# Designing a minibinder against a MarR family regulator

The target was a MarR family winged helix-turn-helix transcriptional regulator from Alloalcanivorax xenomutans.

Target sequence: MRELIQAVRTANHVFSQLFAEAVEPLGLPVSQAEVLLLLHEKGPLTTTALSKLTLVRPGNLTRIVDKLVSEDFLERRASHEDLRRANILLTTKGQDAAHQIQGLQQPILDWGRTVVGEQDLRRATDVLRRLAEHRGAR

Starting binder: GEEESEEERERRRSRREFYIALLQKLVELAARGEITEDEARREIESHSSRLSSSSENFAERIVSAILRAARERERERQ

Folding the sequences together gives this model.
């Protein structure tokens, strides 16, 4: 188990560093790029849903979203019932940036698939999901 | 900071789109074994006026990593 935890930390560091290098030409902080990419993949999300998927503290996430809104990458579609339940959406500018981020990330994914066979990829993903889900079961 | 003109923003966007297309092409060729490290480096260098130094470095590194991984898998099969 200890070796698995260390391997996860090392792999996360490698992928995080590669992503930062890949998206550098966009001139966006990594945290902003990750939010744009996630909304591109999942569609509109509330701040609560986005926080769960990013594992970013709600206060920090609000700051990131506010910045992206101010730069016209995102917009909020307020709920008449509860502003805290407003959906966060990509604008056209945000969709274009997310497309570019996706294109810049793809070589990292292609490298990973060359290193790791398809069956091992599925097994590792299943194991890590079970560990994360079991921890949150309570 | 100086305010960036619309023409300057469009040039930066065009350079990013060019870089993404070039990167995707080289990665595809590397994954198929249809390009060498030297050929990829020459291709990247031939466009250096349209690329930043960090973009050139990343492109060379990721293509080399793909080629190295492909050679390692081929050795394991034999």
């Amino acid at each position: 188990m200890r070796e698995l935890i260390q391997a996860v930390r090392t792999a996360n560091h490698v992928f995080s560093q590669l992503f930062a290098e890949a998206v550098e030409p966009l001139g966006l902080p990594v945290s902003q790029a990750e939010v744009l990419l996630l909304l591109h993949e999942k569609g509109p999300l509330t701040t609560t849903a986005l926080s769960k998927l990013t594992l970013v503290r709600p206060g920090n996430l609000t700051r990131i979203v506010d910045k992206l809104v101010s730069e016209d990458f995102l917009e909020r579609r307020a709920s008449h019932e509860d502003l805290r339940r407003a959906n966060i959406l990509l604008t056209t500018k945000g969709q274009d940036a997310a497309h570019q981020i996706q294109g810049l990330q793809q070589p990292i994914l292609d490298w990973g698939r060359t290193v790791v066979g398809e069956q091992d990829l599925r097994r590792a993903t299943d194991v890590l999901r079970r560990l994360a889900e079991h921890r949150g079961a309570r | 900071g100086e305010e960036e003109s619309e023409e300057e923003r469009e040039r930066r966007r065009s350079r990013r789109e060019f870089y993404i297309a070039l990167l995707q092409k080289l990665v595809e060729l590397a994954a198929r074994g249809e390009i060498t490290e030297d050929e990829a480096r020459r291709e990247i260098e031939s466009h250096s006026s349209r690329l930043s130094s960090s973009s050139e470095n990343f492109a060379e590194r990721i293509v080399s990593a793909i080629l190295r991984a492909a050679r390692e898998r081929e050795r394991e099969r034999q």

Every structure and binding outcome described here came from computation, with no experimental measurement behind it.

## Helix 3 near the target's Trp111

Round 1 made the swap A65L in the binder's helix 3, where Ala65 rested against the target's Trp111. The change was expected to enhance affinity greatly, and it entered the parent sequence. Leu65 kept Trp111, added a backbone hydrogen bond with it and reached the target's Leu18, probably filling hydrophobic space that alanine had left empty.

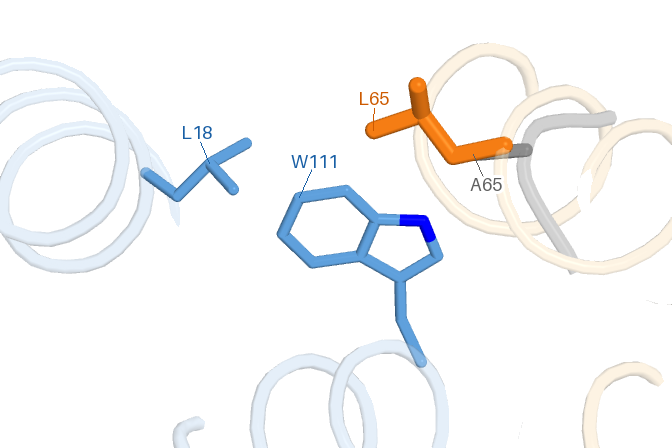
A65L beside the target's Leu18 and Trp111, with the old side chain in gray, the new one in orange and target residues in blue. Each close-up shows one of several predicted models, with close polar atoms joined by dashes; the description keeps to bonds found in a majority of the models.

One turn along, the binder's Ala69 touched the target's Thr114 and Val115. Round 2 tried A69L, which scored far below the parent. No reliable binding pose emerged, suggesting that this spot had little room beyond a methyl group.

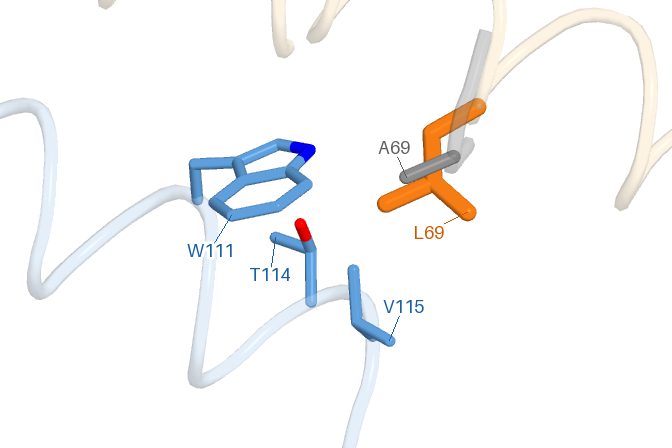
A69L with the target's Trp111, Thr114 and Val115.

## Helix 1 near the target's Pro25

Round 3 tested Y19N on a binder tyrosine that lay against the target's Pro25 and Leu104. The swap was expected to reduce affinity sharply. The variant could not be placed with confidence, perhaps because a short, polar asparagine could not cover those nonpolar residues as the ring had.

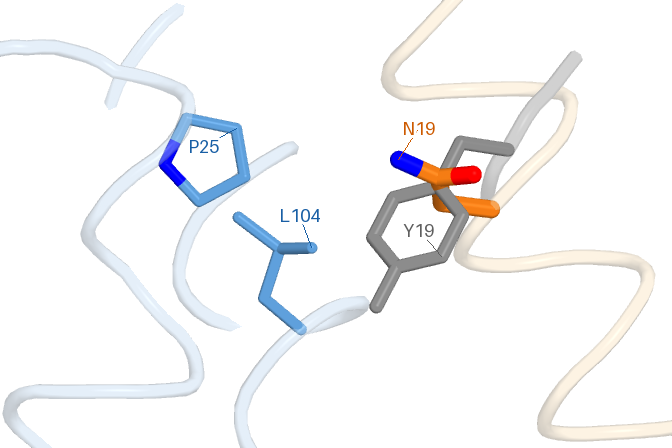
Y19N laid onto the parent's pose, with the target's Pro25 and Leu104.

## Helix 3 around the target's Leu18 and Ala22

In round 4, L65I replaced the leucine that spanned the target's Leu18 and Trp111. Although the two amino acids are isomers, the variant scored far below the parent and had no dependable pose. Isoleucine branches at the beta carbon, next to the backbone, which may have suited both the helix and this surface poorly.

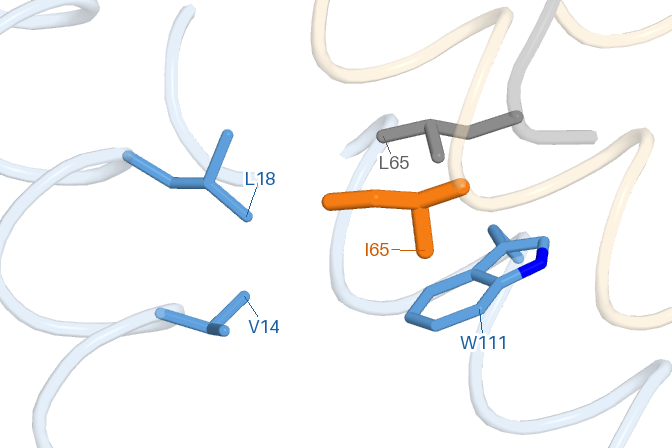
L65I with the target's Val14, Leu18 and Trp111.

The binder's Phe58 nestled against the target's Glu21, Ala22 and Ile108 until round 5 applied F58A. A large reduction in affinity was expected. Ala58 touched only the target's Pro25, and the binder shifted, with its Ile62 trading the target's Pro107 for Leu18 and its Val27 leaving the target's Asp110. The ring had apparently helped fix the whole pose.

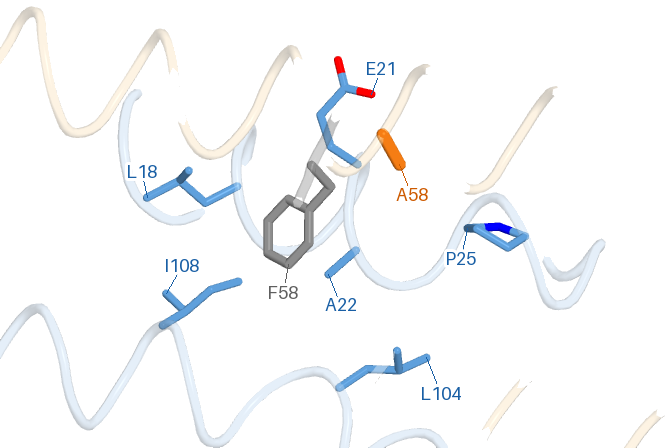
F58A with the target's Leu18, Glu21, Ala22, Pro25, Leu104 and Ile108.

Round 6 tried F58Y, adding a hydroxyl to that same ring beside the target's Glu21, Ala22 and Ile108. This scored far below the parent, with no trustworthy pose. The site may have been too snug or too nonpolar for the extra oxygen.

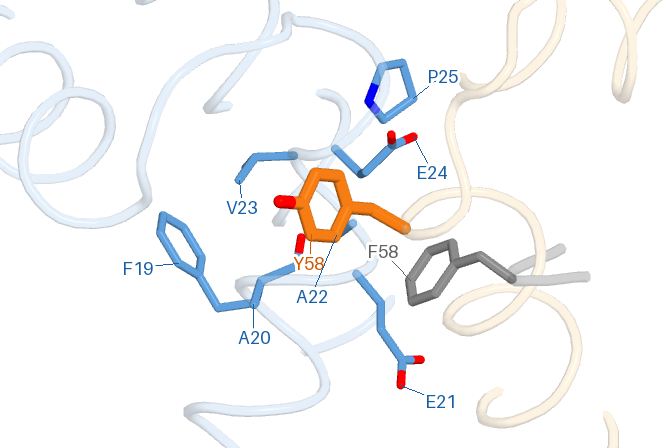
F58Y laid onto the parent's pose, with target residues Phe19 through Pro25.

Round 7 brought L65M to the leucine contacting the target's Leu18 and Trp111. It scored about level with the parent, so leucine stayed. Met65 reached both residues but lacked the backbone hydrogen bond, which suggested that hydrophobic reach mattered more than that bond.

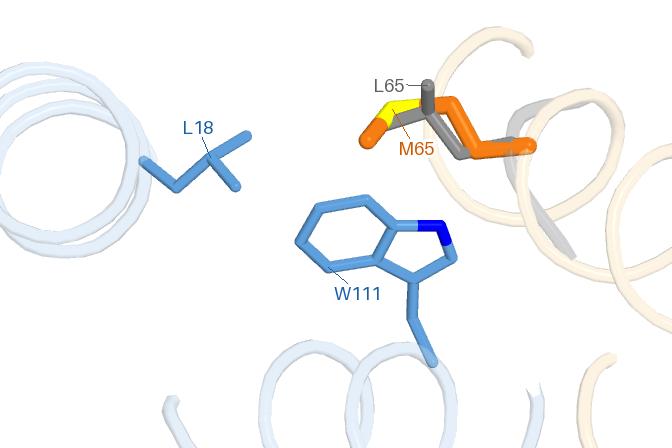
L65M with the target's Leu18 and Trp111.

## Helix 1 along the target's Gln100 and Pro107

The swap in round 8 was L23K, at a binder leucine that leaned on the target's Pro107. It was expected to reduce affinity substantially, and no convincing complex formed. Pressing a charged side chain against a nonpolar proline ring was a plausible cause.

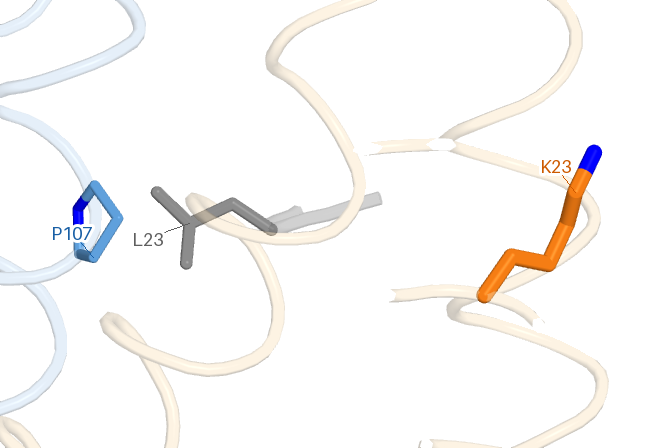
L23K laid onto the parent's pose, with the target's Pro107.

The binder's Glu17 formed a hydrogen bond with the target's Gln100 while sitting near the like-charged Asp96. Round 9 introduced E17P, and the score fell far below the parent's. The pose was uncertain. Proline removed the charge clash, but it could not make the side-chain bond and probably disturbed helix 1 as well.

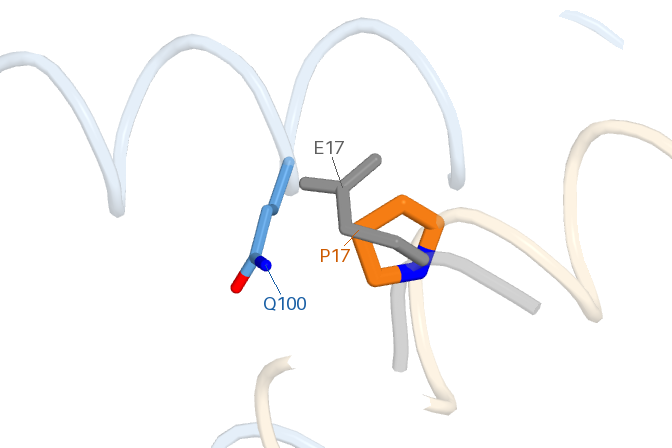
E17P laid onto the parent's pose, with the target's Gln100.

Next door, the binder's Arg16 lay against the target's Leu26 and Gln100, hydrogen bonding to the latter. Round 10 made R16V, which was expected to enhance affinity and joined Leu65 in the parent sequence. Val16 gave up the hydrogen bond but kept both neighbors and added the target's Pro25 and Leu104. A compact hydrophobic group seemed to suit this largely nonpolar patch.

Changes elsewhere may have contributed too. The binder's Arg13 gained a backbone hydrogen bond with the target's Gln100, and its Glu17 no longer sat close to the target's Asp96, though its Ser54 lost a bond to the target's Glu24.

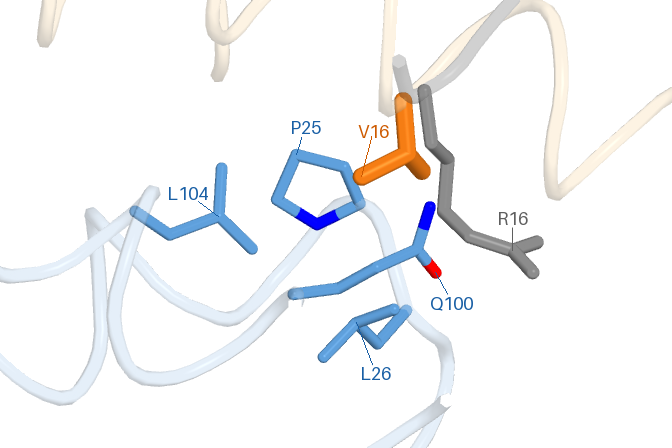
R16V with the target's Pro25, Leu26, Gln100 and Leu104.

## The N-terminal loop

Round 11 tried S5T at a binder serine with no consistent target contact. Expected affinity was essentially unchanged, and the swap was not kept. Thr5 also stayed clear of the target, which likely explained the lack of effect.

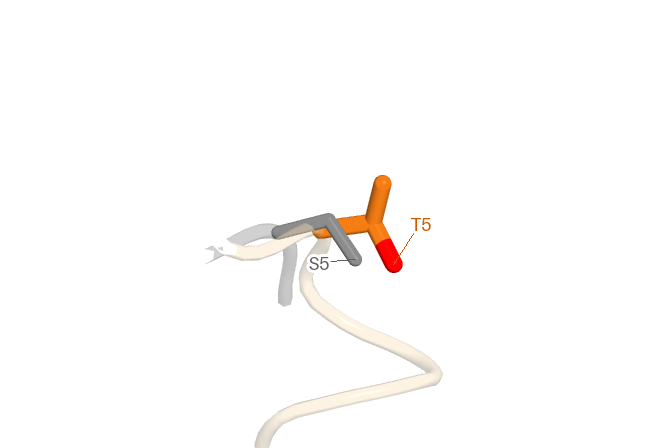
S5T, with no target residue close enough to draw.

## Helix 3 facing the target's Ile108 and Thr114

Round 12 tested F58Y in the Val16 parent, where the binder's Phe58 touched the target's Leu18, Glu21, Ala22 and Ile108. The variant scored far below that parent. Tyr58 formed a hydrogen bond with the backbone of the target's Leu104 but lost Leu18, while the binder's Ala69 lost the target's Val115. Accommodating the hydroxyl seemed to cost more in packing than the new bond returned.

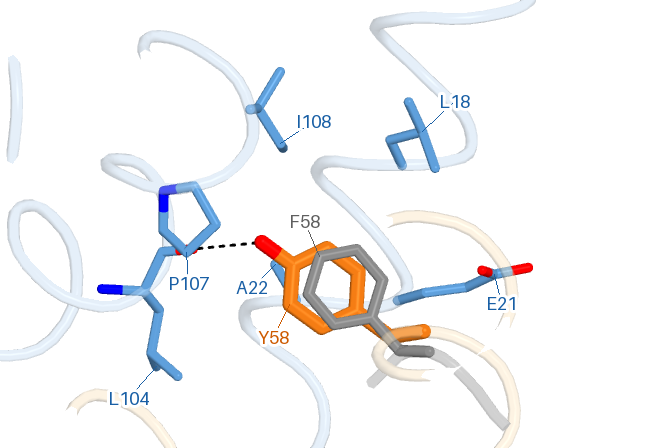
F58Y with the target's Leu18, Glu21, Ala22, Leu104, Pro107 and Ile108.

With A69M, round 13 put a long, flexible side chain where the binder's alanine met the target's Thr114 and Val115. This was expected to reduce affinity greatly, and it yielded no reliable pose. Methionine fared like leucine here, pointing to size as the likely problem.

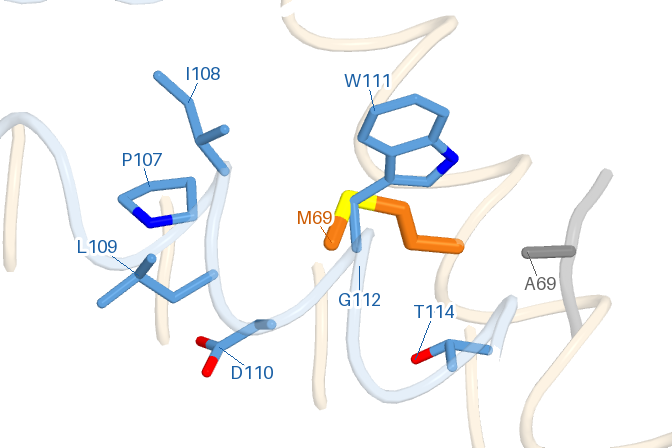
A69M laid onto the parent's pose, with target residues Pro107 through Gly112 and Thr114.

## Helix 1 at the target's Gln100

Round 14 made E17L, replacing the binder glutamate that still hydrogen bonded to the target's Gln100. The variant scored far below the parent and could not be positioned confidently. Leucine sits well in helices, so the loss of the polar contact, shared with proline, was the simpler explanation.

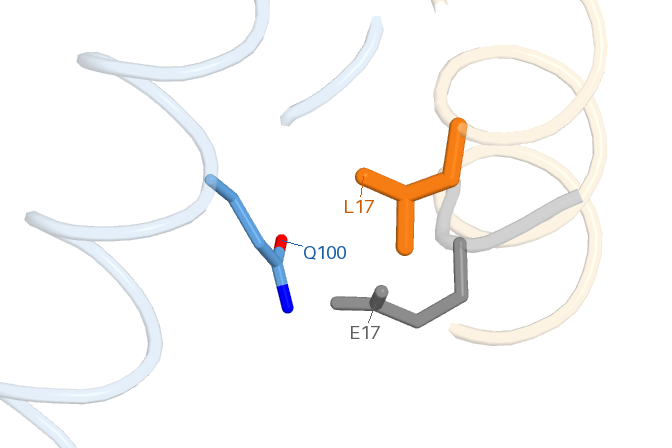
E17L with the target's Gln100.

## Helix 3 along the target's Trp111 and Thr114

In round 15, L65V shortened the binder side chain that bridged the target's Leu18 and Trp111. The swap was expected to reduce affinity by a wide margin. Val65 touched only Trp111, and the binder's Phe58 and Ile62 both lost the target's Ile108. Valine was probably too short to reach Leu18, and it shared isoleucine's beta branch.

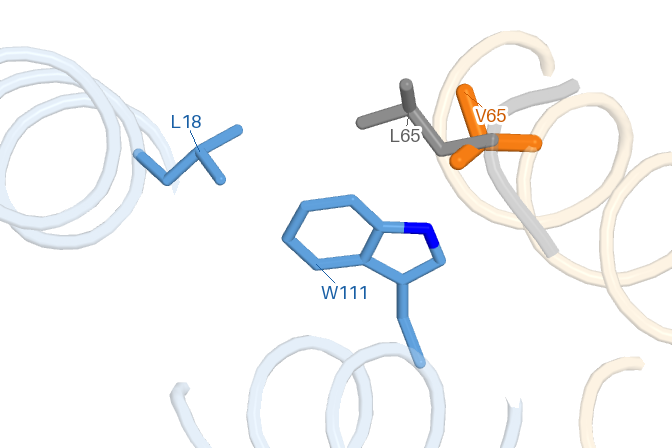
L65V with the target's Leu18 and Trp111.

The binder's Ala70 only grazed the target's Thr114, and round 16 tried A70V. It scored about the same as the parent, which was retained. Val70 made similarly faint contact, so the added bulk presumably had little to press against. The binder's Ser54 regained its hydrogen bond with the target's Glu24, to no evident benefit.

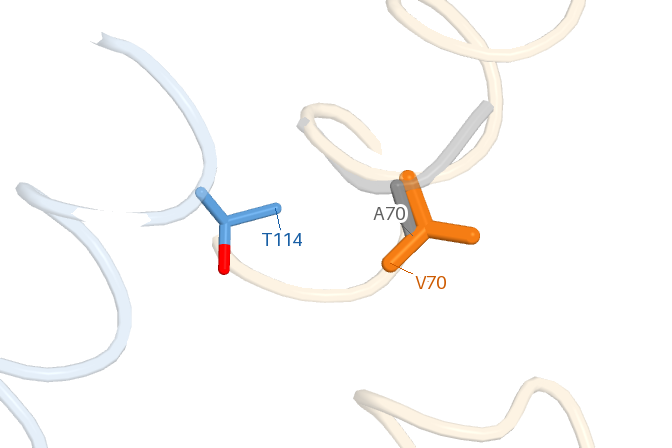
A70V with the target's Thr114.

## What this target wants from a binder

The best design was the round 10 parent, carrying A65L and R16V. It scored far above the starting binder, and its predicted interface was confident.

Final binder: GEEESEEERERRRSRVEFYIALLQKLVELAARGEITEDEARREIESHSSRLSSSSENFAERIVSLILRAARERERERQ

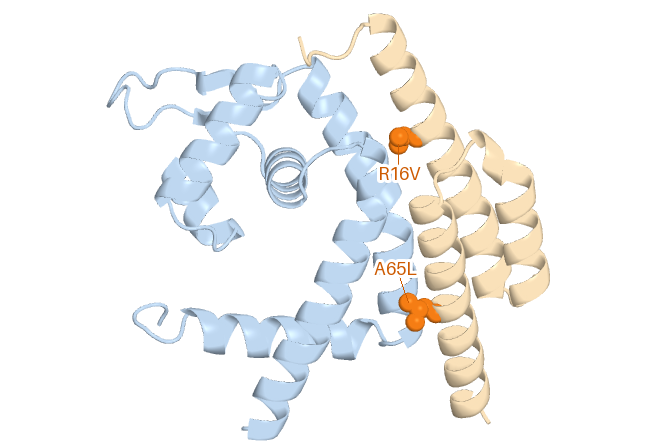
The final complex, with the target in pale blue, the binder in pale orange and the side chains changed from the start as orange spheres.

The predictions favored a mostly hydrophobic face built from two binder helices. On helix 3, they favored phenylalanine at position 58 against the target's Leu18, Glu21, Ala22 and Ile108, and leucine or methionine at 65 to span the target's Leu18 and Trp111. Position 69 did best as a small alanine beside the target's Thr114 and Val115.

On helix 1, they favored valine over arginine at 16 and tyrosine at 19, both covering the target's Pro25 and Leu104. They also favored leucine at 23 against the target's Pro107, and glutamate at 17 to hydrogen bond with the target's Gln100.

The binder's Ile20, Val27, Ile62 and Ile66 added packing, and its Arg61 formed a salt bridge with the target's Glu21, but none of these was varied. Conservative swaps at binder positions 5 and 70 made little difference.

In the binder, the predictions argued against beta branching at 65, extra bulk at 69, and either removing the ring at 58 or adding a hydroxyl to it. They also disfavored a short polar residue at 19, a positive charge at 23, and nonpolar replacements for Glu17.